# Reading a minibinder's interface with a DUF6252 protein

An arginine projects from a strand of the target, a DUF6252 family protein from Aquimarina, placing a positive charge beside a surface of aromatic and aliphatic side chains. A helical minibinder of 78 residues meets this surface with its first and third helices. All structures and outcomes here are model predictions, and none comes from an experiment.

Target sequence: MKKFLLLFVIVSVLSSCSKDDDSSAISFGRATLKIGSVEKVFTQANSFNNGVLTLGNTEEEIAGLFFPIPTTFPITYDMDTEDIITGHYIIGGKRYNATNGILGIGKMGSLTITITAYSNSKISGTFEFIAISDDGEEIHVQQGVFDEIPDLDSIID

Starting binder: MEDEVFKKLINKIIKLMYKLLRKADPEDEEVKETREEVEELVRYFRSGDFDPEERLDALSDASILSFKLIQVFREERQ

In silico complex, binder last:
């Protein structure tokens, strides 16, 4: 298990070498959120299939959301949503999760996601969640905002 | 059931990983190594019977992997 992580880190470092431009170029989006009074800015934000959002700057601190594919805009998902929603925050190797009751656990923490728009292969919205670690510690993520995050599913085809 | 829900979520992320790998140069040695790691992870996810807490952790691990893989194929990280 640790071997996989080390190899990914090494590959990431080596990939910082200059490479030829090609048709698979991927741009990042930007997202922000607050934990307490501290604003976090993620400059490497991507979405996939309009239902997976990954936010990061480095692999040491990553946030993410899973939500149903929106069919109308705006749409809000919350703990009473019948489809699966999850939110997670990973920092320093510690994992915090929130979910509306998937995978046999029931509801954990709290999670609200609003998708405000999808156009030009980009998705925008807001979110907040309270996620919980294995030892019961909470992380309170507030004022989450993402604006025109690239949808990799429509770009990478 | 819960197993099918978990499989759905993991399969979405696995599809992203393979989609990124399809765009990469298959003769690049770093790409070959990354593909092997993705395939080992996929076998890991398919071989286990995860209890509920492990399923949530597996989803976050898959998110970490997806983030790293996106960085491998980003030209601006050169």
């Amino acid at each position: 298990m640790k071997k996989f992580l080390l190899l990914f880190v090494i590959v990431s470092v080596l990939s910082s070498c200059s490479k030829d431009d090609d048709s698979s170029a991927i741009s990042f989006g930007r997202a922000t959120l607050k934990i307490g009074s501290v604003e976090k800015v993620f400059t490497q934000a991507n979405s996939f299939n309009n239902g997976v959002l990954t936010l990061g700057n480095t692999e040491e601190e990553i946030a993410g959301l899973f939500f149903p594919i929106p069919t109308t805009f705006p749409i809000t998902y919350d703990m009473d949503t019948e489809d699966i929603i999850t939110g997670h925050y990973i920092i320093g190797g510690k994992r915090y999760n929130a979910t509306n009751g998937i995978l046999g656990i029931g509801k954990m923490g709290s999670l609200t996601i609003t998708i405000t728009a999808y156009s030009n292969s980009k998705i925008s919205g807001t979110f907040e969640f309270i996620a919980i670690s294995d030892d019961g510690e909470e992380i309170h993520v507030q004022q989450g905002v993402f604006d025109e995050i690239p949808d990799l599913d429509s770009i990478i085809d | 059931m819960e197993d099918e829900v978990f499989k759905k979520l993991i399969n979405k992320i696995i599809k992203l990983m393979y989609k990124l790998l399809r765009k990469a140069d298959p003769e690049d040695e770093e790409v070959k190594e990354t593909r092997e790691e993705v395939e080992e992870l996929v076998r890991y996810f398919r071989s286990g019977d995860f209890d509920p807490e492990e399923r949530l952790d597996a989803l976050s691990d898959a998110s970490i992997l997806s983030f790293k893989l996106i960085q491998v194929f980003r030209e601006e990280r050169q």

That arginine, the target's Arg95, faces binder helix 3, while helix 1 lies against the target's Phe48 and Phe66. Each round edits the current lead, the best binder so far, beginning with the starting sequence.

## The loops and the surroundings of Arg95

In round 1, E37G/P52D/V72L leaves predicted affinity about the same. Binder Asp52 rests against the target's Gly104 and Ile105 just as proline does, suggesting that this contact needs no ring. Neither Gly37 nor Leu72 of the binder holds a steady contact, and the edits are dropped.

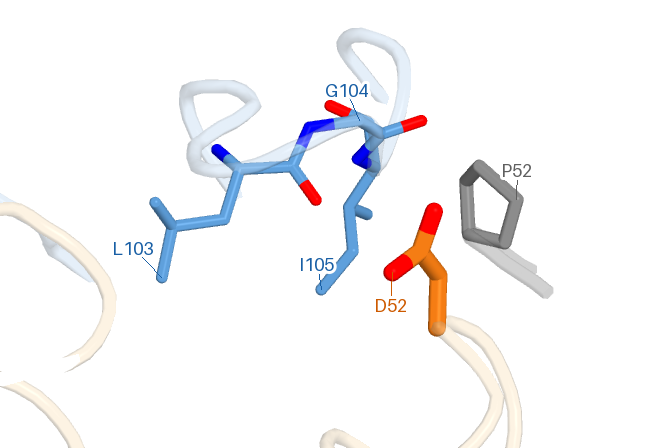
P52D beside target Leu103, Gly104 and Ile105, with the old side chain gray, the new one orange and target residues blue. These views use one predicted model apiece and draw its polar contacts as dashes; the text goes by what most predictions agree on, which may be fewer bonds.

In round 2, the computed effect of T34Q/D61N on binding is neutral. Binder position 61 trades its salt bridge with target Arg95 for a hydrogen bond, so an uncharged polar partner may suffice there. Position 34 stays out of contact. The current lead stands.

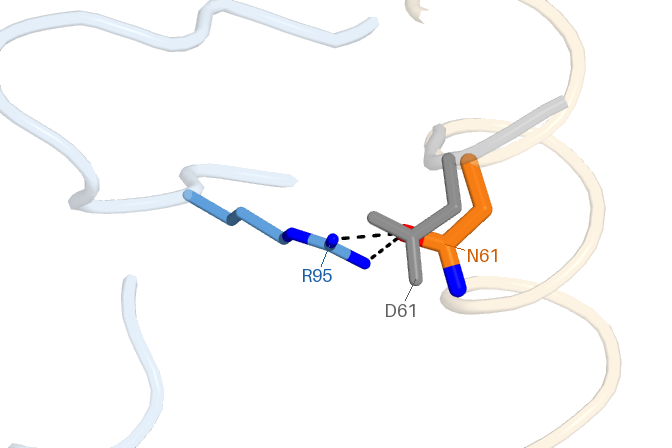
D61N beside target Arg95.

Round 3, L20M/E37P, is expected to leave the binder holding on about as tightly. Binder Met20 keeps the contact with target Ile156 and also reaches Phe48, while Pro37 has no steady partner. The pose shifts and binder Arg55 loses its hydrogen bond to the target, so gains and losses may cancel. Neither edit is kept.

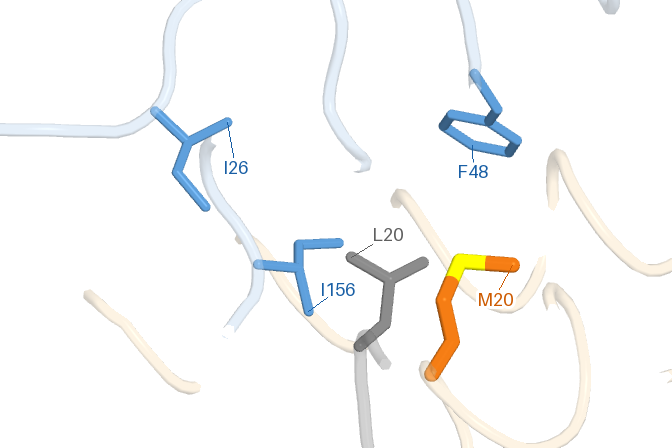
L20M with target Ile26, Phe48 and Ile156.

For round 4, D57Y/Q78H, the binding prediction is no change. Binder Asp57 sits near the like charge of target Asp134, and tyrosine replaces that pairing with a hydrogen bond. Binder His78 also bonds to the backbone of target Asp21. These attractive contacts do not explain the flat result, and the edits are set aside.

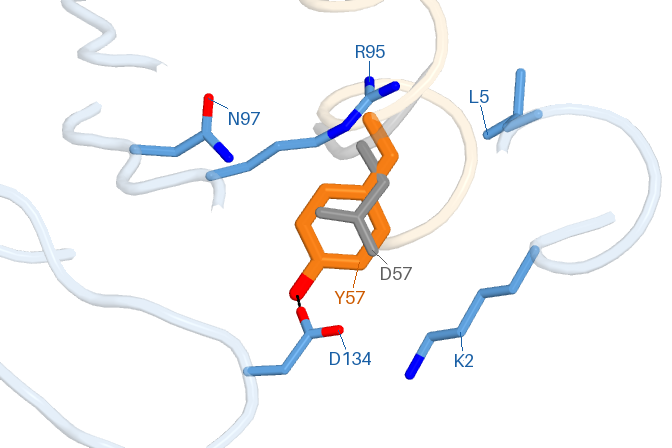
D57Y with target Arg95, Asn97 and Asp134.

The round 5 variant, E40H/D57I, is predicted to bind about as tightly as the current lead. Binder Ile57 only grazes target Arg95, and binder His40 makes no steady contact. Removing the negative charge at 57 has now twice made little difference, which suggests that any repulsion is mild. The starting design remains in place.

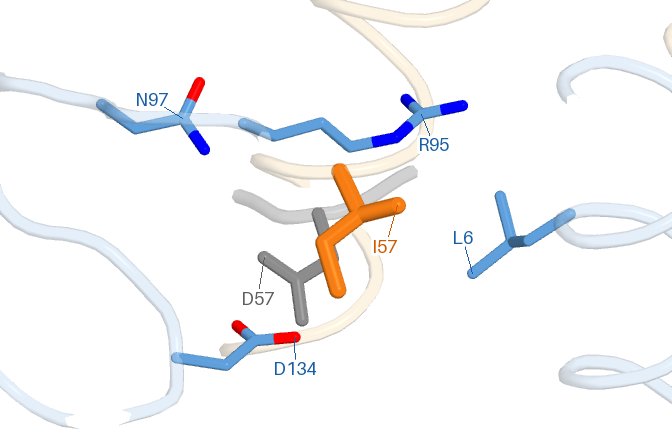
D57I with target Arg95, Asn97 and Asp134.

In round 6, F6Y/R55S/D61P decreases predicted affinity and is discarded. Beforehand, binder Phe6 and Arg55 lie against target Leu103, and binder Asp61 pairs with target Arg95. The variant cannot be placed reliably, so its contacts are unknown. Proline lacks the backbone NH that a helix uses for hydrogen bonding and may disturb helix 3, but the other edits could also contribute.

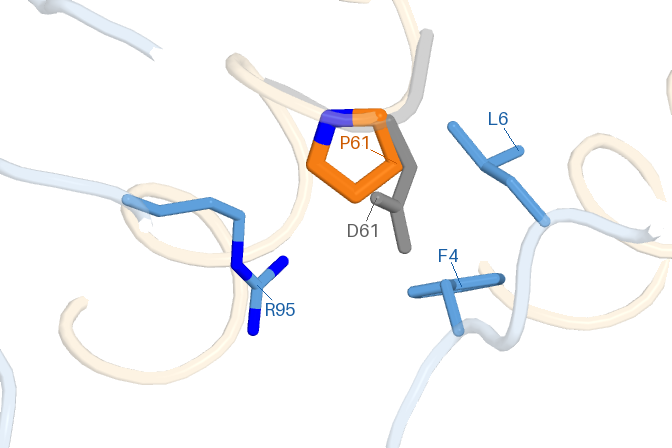
D61P with target Phe4, Leu6 and Arg95.

## Across the target's strands

In round 7, the predicted effect of V5T/L16M on binding is favorable, and the variant becomes the current lead. Binder Met16 retains target Phe48 and extends to Val52, while binder Thr5 keeps target Ile84 and exchanges Ile102 for Asp83. In the shifted pose, binder Lys8 forms a salt bridge with that aspartate. Flexible methionine may fit the strands better, and threonine may suit the polar edge, though neither edit is tested alone.

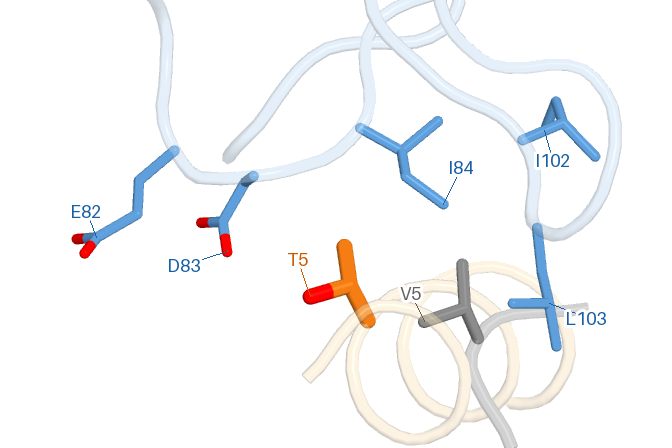
V5T with target Asp83, Ile84 and Ile102.

Round 8, L9M/I70V, is expected to leave binding about as tight. Binder Met9 adds target Ile84 to the existing contact with Phe66, whereas the smaller binder Val70 loses target Phe28. One hydrophobic contact may simply offset the other, and the pair is not carried forward.

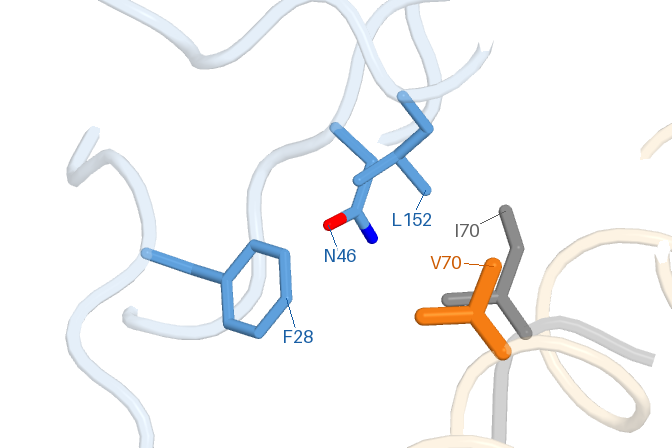
I70V with target Phe28, Asn46 and Leu152.

For round 9, L9Y/S60E/F67M, the binding prediction is a large gain, and all three edits enter the current lead. Where binder Leu9 touches only target Phe66, tyrosine also covers Gly51, Val52 and Ile84 and hydrogen bonds to the backbone of the target's Phe67.

On helix 3, binder Glu60 reaches farther than serine, forming a salt bridge with target Arg95 and a hydrogen bond with Asn97. Binder Met67 occupies much the same patch as the phenylalanine it replaces, around target Thr54, Gly56 and Ile62. The added contacts make positions 9 and 60 plausible sources of the gain, but the three contributions cannot be separated.

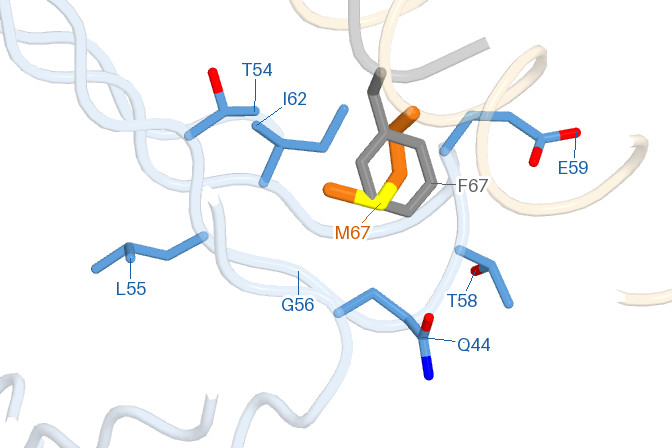
F67M with target Gln44, Thr54, Gly56, Thr58, Glu59 and Ile62.

## The acidic tail and the Phe28 edge

The round 10 variant, K19R/R74M, is predicted to bind less tightly than the current lead and is dropped. Binder Arg19 forms salt bridges with target Asp153 and Asp157, but lacks lysine's hydrogen bonds to the target backbone. Binder position 74 moves from target Gln44 to Ile26 and Phe28. As the pose shifts, binder Tyr9 also loses target Phe66, so the extra salt bridge may come at the expense of overall fit.

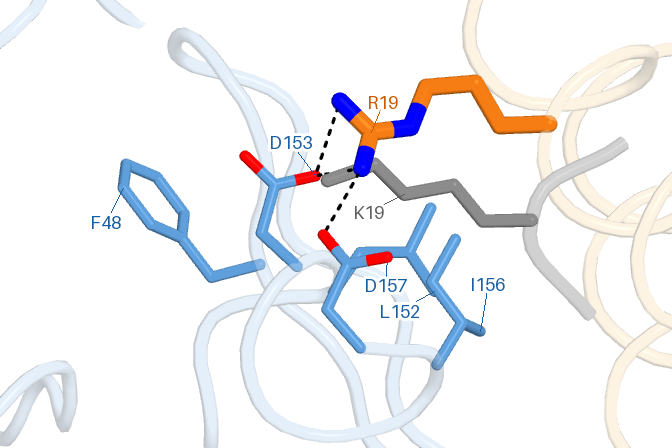
K19R with target Phe48, Asp153, Ile156 and Asp157.

In round 11, K15Y/Q71L does not appreciably alter predicted affinity. Binder Tyr15 stays on target Phe48 but gives up the salt bridge to Asp153, while binder Leu71 touches target Gln44 as well as Thr58. That salt bridge seems either dispensable or compensated for. The current lead is unchanged.

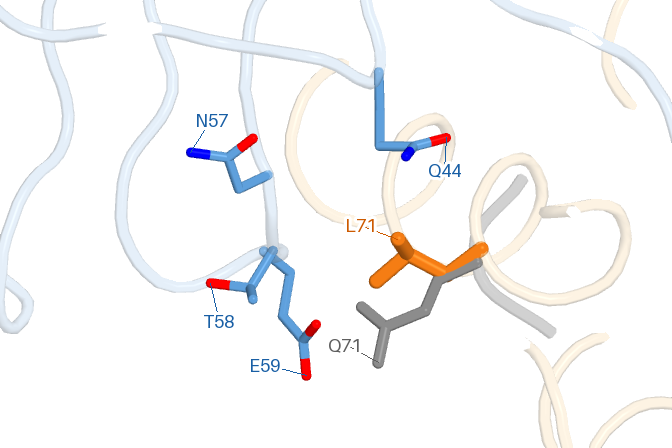
Q71L with target Gln44, Asn57, Thr58 and Glu59, the old binder laid onto the new pose.

In round 12, the modelled effect of E2D/I70L on binding is neutral. The shorter binder Asp2 withdraws from target Leu103 and Gly104, and binder Leu70 keeps target Phe28 but loses Asn46. These outlying contacts appear to tolerate some trimming. Neither edit is retained.

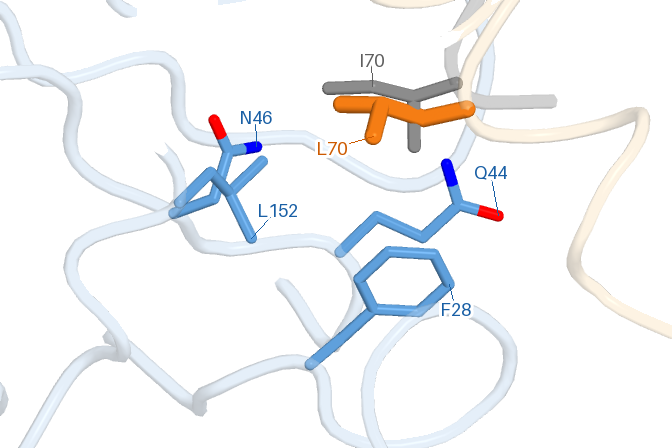
I70L with target Phe28, Gln44, Asn46 and Leu152.

## Along binder helix 3

Round 13, P52L/D57E/E60K, is expected to leave the binder holding on far less tightly, and is rejected. Binder Lys60 still lies against target His88, Ile90 and Arg95, but the salt bridge and the hydrogen bond to Asn97 are gone. Setting a positive charge beside arginine is a likely cost, and a new salt bridge from binder Glu57 to target Arg95 does not rescue the variant. Binder Leu52 also makes only glancing contact with the target loop.

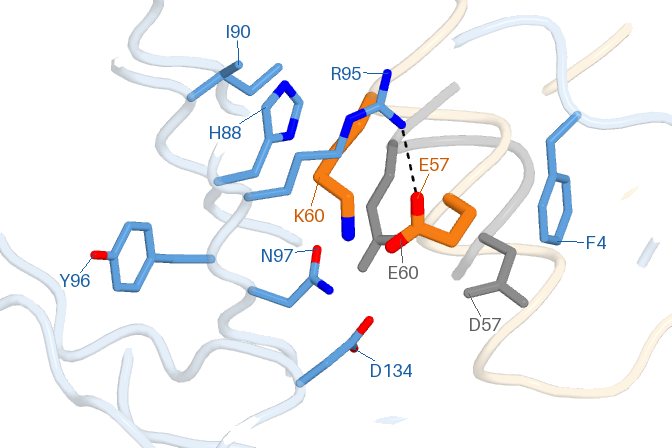
E60K and D57E with target His88, Ile90, Arg95, Asn97 and Asp134.

For round 14, V31A/E60F/R74L, the binding prediction is a large loss, so the current lead stays. Binder Phe60 spreads over the patch around target Arg95 but cannot supply glutamate's polar bonds. Binder Leu74 meets target Phe28 in place of Gln44, and position 31 remains out of contact. Together with round 13, this suggests that position 60 needs complementary chemistry as well as bulk, although both rounds include other edits.

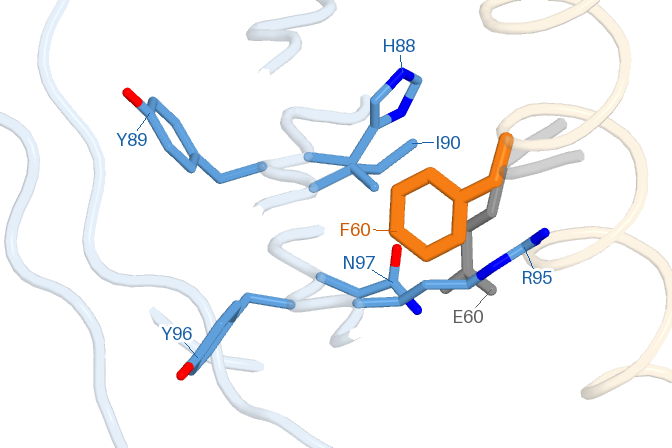
E60F with target His88, Ile90, Arg95, Tyr96 and Asn97.

The round 15 variant, R22Q/M67I, is predicted to bind less tightly than the current lead and is set aside. Binder Gln22 loses arginine's hydrogen bond to the backbone of target Asp157. Binder Ile67 misses target Gln44 and Glu59, which both methionine and phenylalanine reach. Shorter reach at either position could account for the loss.

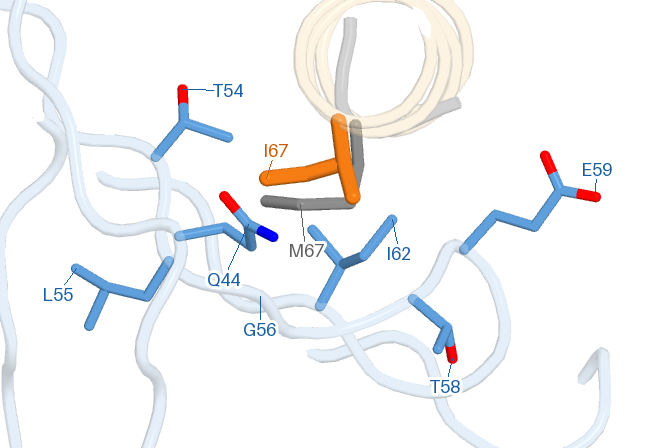
M67I with target Gln44, Thr54, Gly56, Thr58, Glu59 and Ile62.

## Around the target's phenylalanines

In round 16, Y9W/K12A increases predicted affinity and becomes the current lead. Binder Trp9 preserves the hydrogen bond to the backbone of target Phe67, and its broader ring now also touches target Ile85, Thr86 and Leu103. Binder Ala12 keeps target Phe48 but gives up lysine's hydrogen bonds to Asn49. Wider aromatic packing plausibly outweighs that loss, though the small alanine may itself help the helix settle.

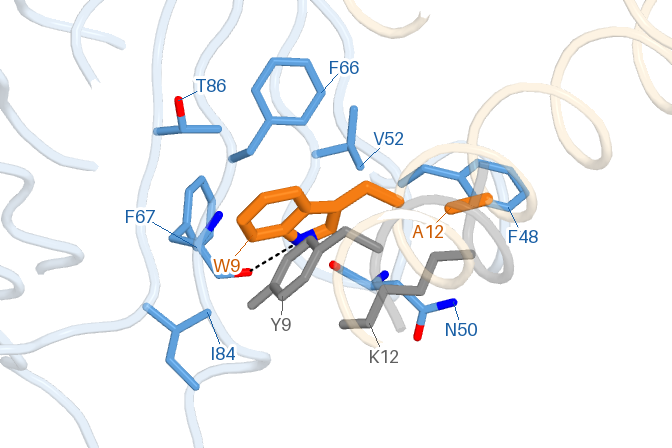
Y9W and K12A with target Phe48, Val52, Phe66, Phe67, Ile84 and Thr86.

In round 17, the computed effect of K15A/E53S/L59P on binding is strongly detrimental, and the edits are discarded. Binder Ala15 loses the salt bridge to target Asp153, and binder Ser53 loses target Ile105. Binder Pro59 still touches target Phe66, but binder Pro52 comes away from the target loop. Since round 11 tolerates losing the same salt bridge, distortion of helix 3 by proline is a likelier, though unproven, cause.

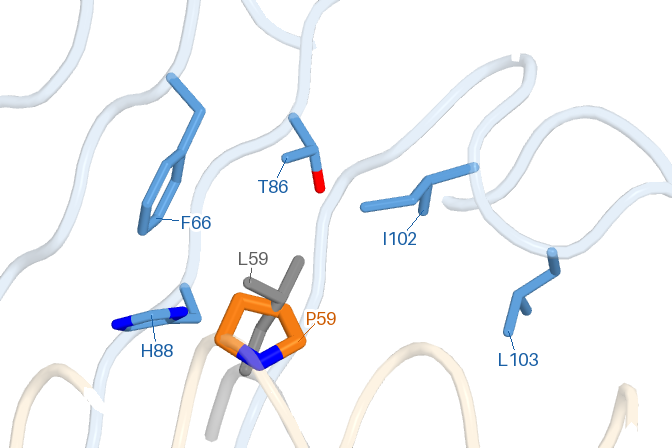
L59P with target Phe66, Thr86, His88, Ile102 and Leu103.

Round 18, K15R/F73Y, is expected to leave binding about as tight. Binder Arg15 preserves the salt bridge to target Asp153 but leaves Phe48, and binder Tyr73 keeps target Ile26 but leaves Phe28. Both edits largely conserve side-chain character, which may explain the even result. Neither is adopted.

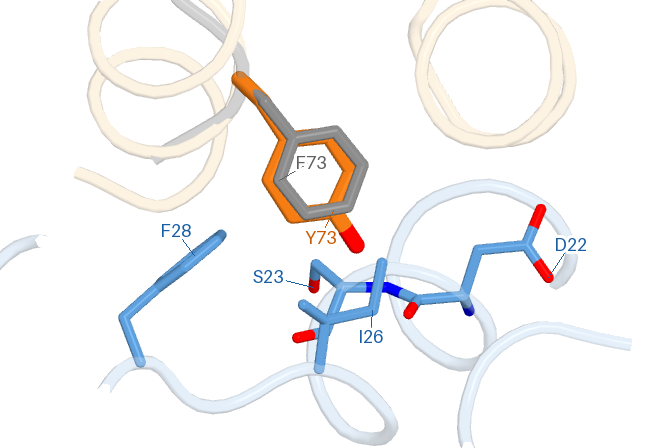
F73Y with target Asp22, Ser23, Ile26 and Phe28.

## The whole interface

The best design is the lead from round 16, carrying V5T/L9W/K12A/L16M/S60E/F67M. It is predicted to bind far better than the start, with a confidently modelled interface.

Final binder: MEDETFKKWINAIIKMMYKLLRKADPEDEEVKETREEVEELVRYFRSGDFDPEERLDALEDASILSMKLIQVFREERQ

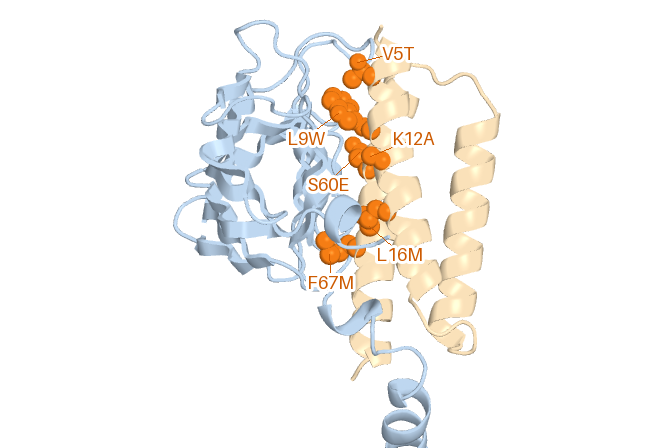
The final complex, with the target pale blue, the binder pale orange and side chains that differ from the start as orange spheres.

On binder helix 1, the predictions favor a large aromatic at position 9 that covers the patch around target Phe66 and donates a hydrogen bond to the neighboring backbone. Threonine at 5, alanine at 12 and methionine at 16 accompany it, while binder Lys19 and Arg22 hold the backbone of the target's acidic tail.

On helix 3, they favor glutamate at 60, facing target Arg95 and Asn97, and a long hydrophobic side chain such as methionine at 67. Binder positions 15, 57 and 70 appear more forgiving. With the caution that every edit is judged in company, the predictions argue against a positive or purely hydrophobic residue at 60, shorter side chains at 22 and 67, hydrophobic replacements for binder Arg74, and proline within the body of helix 3.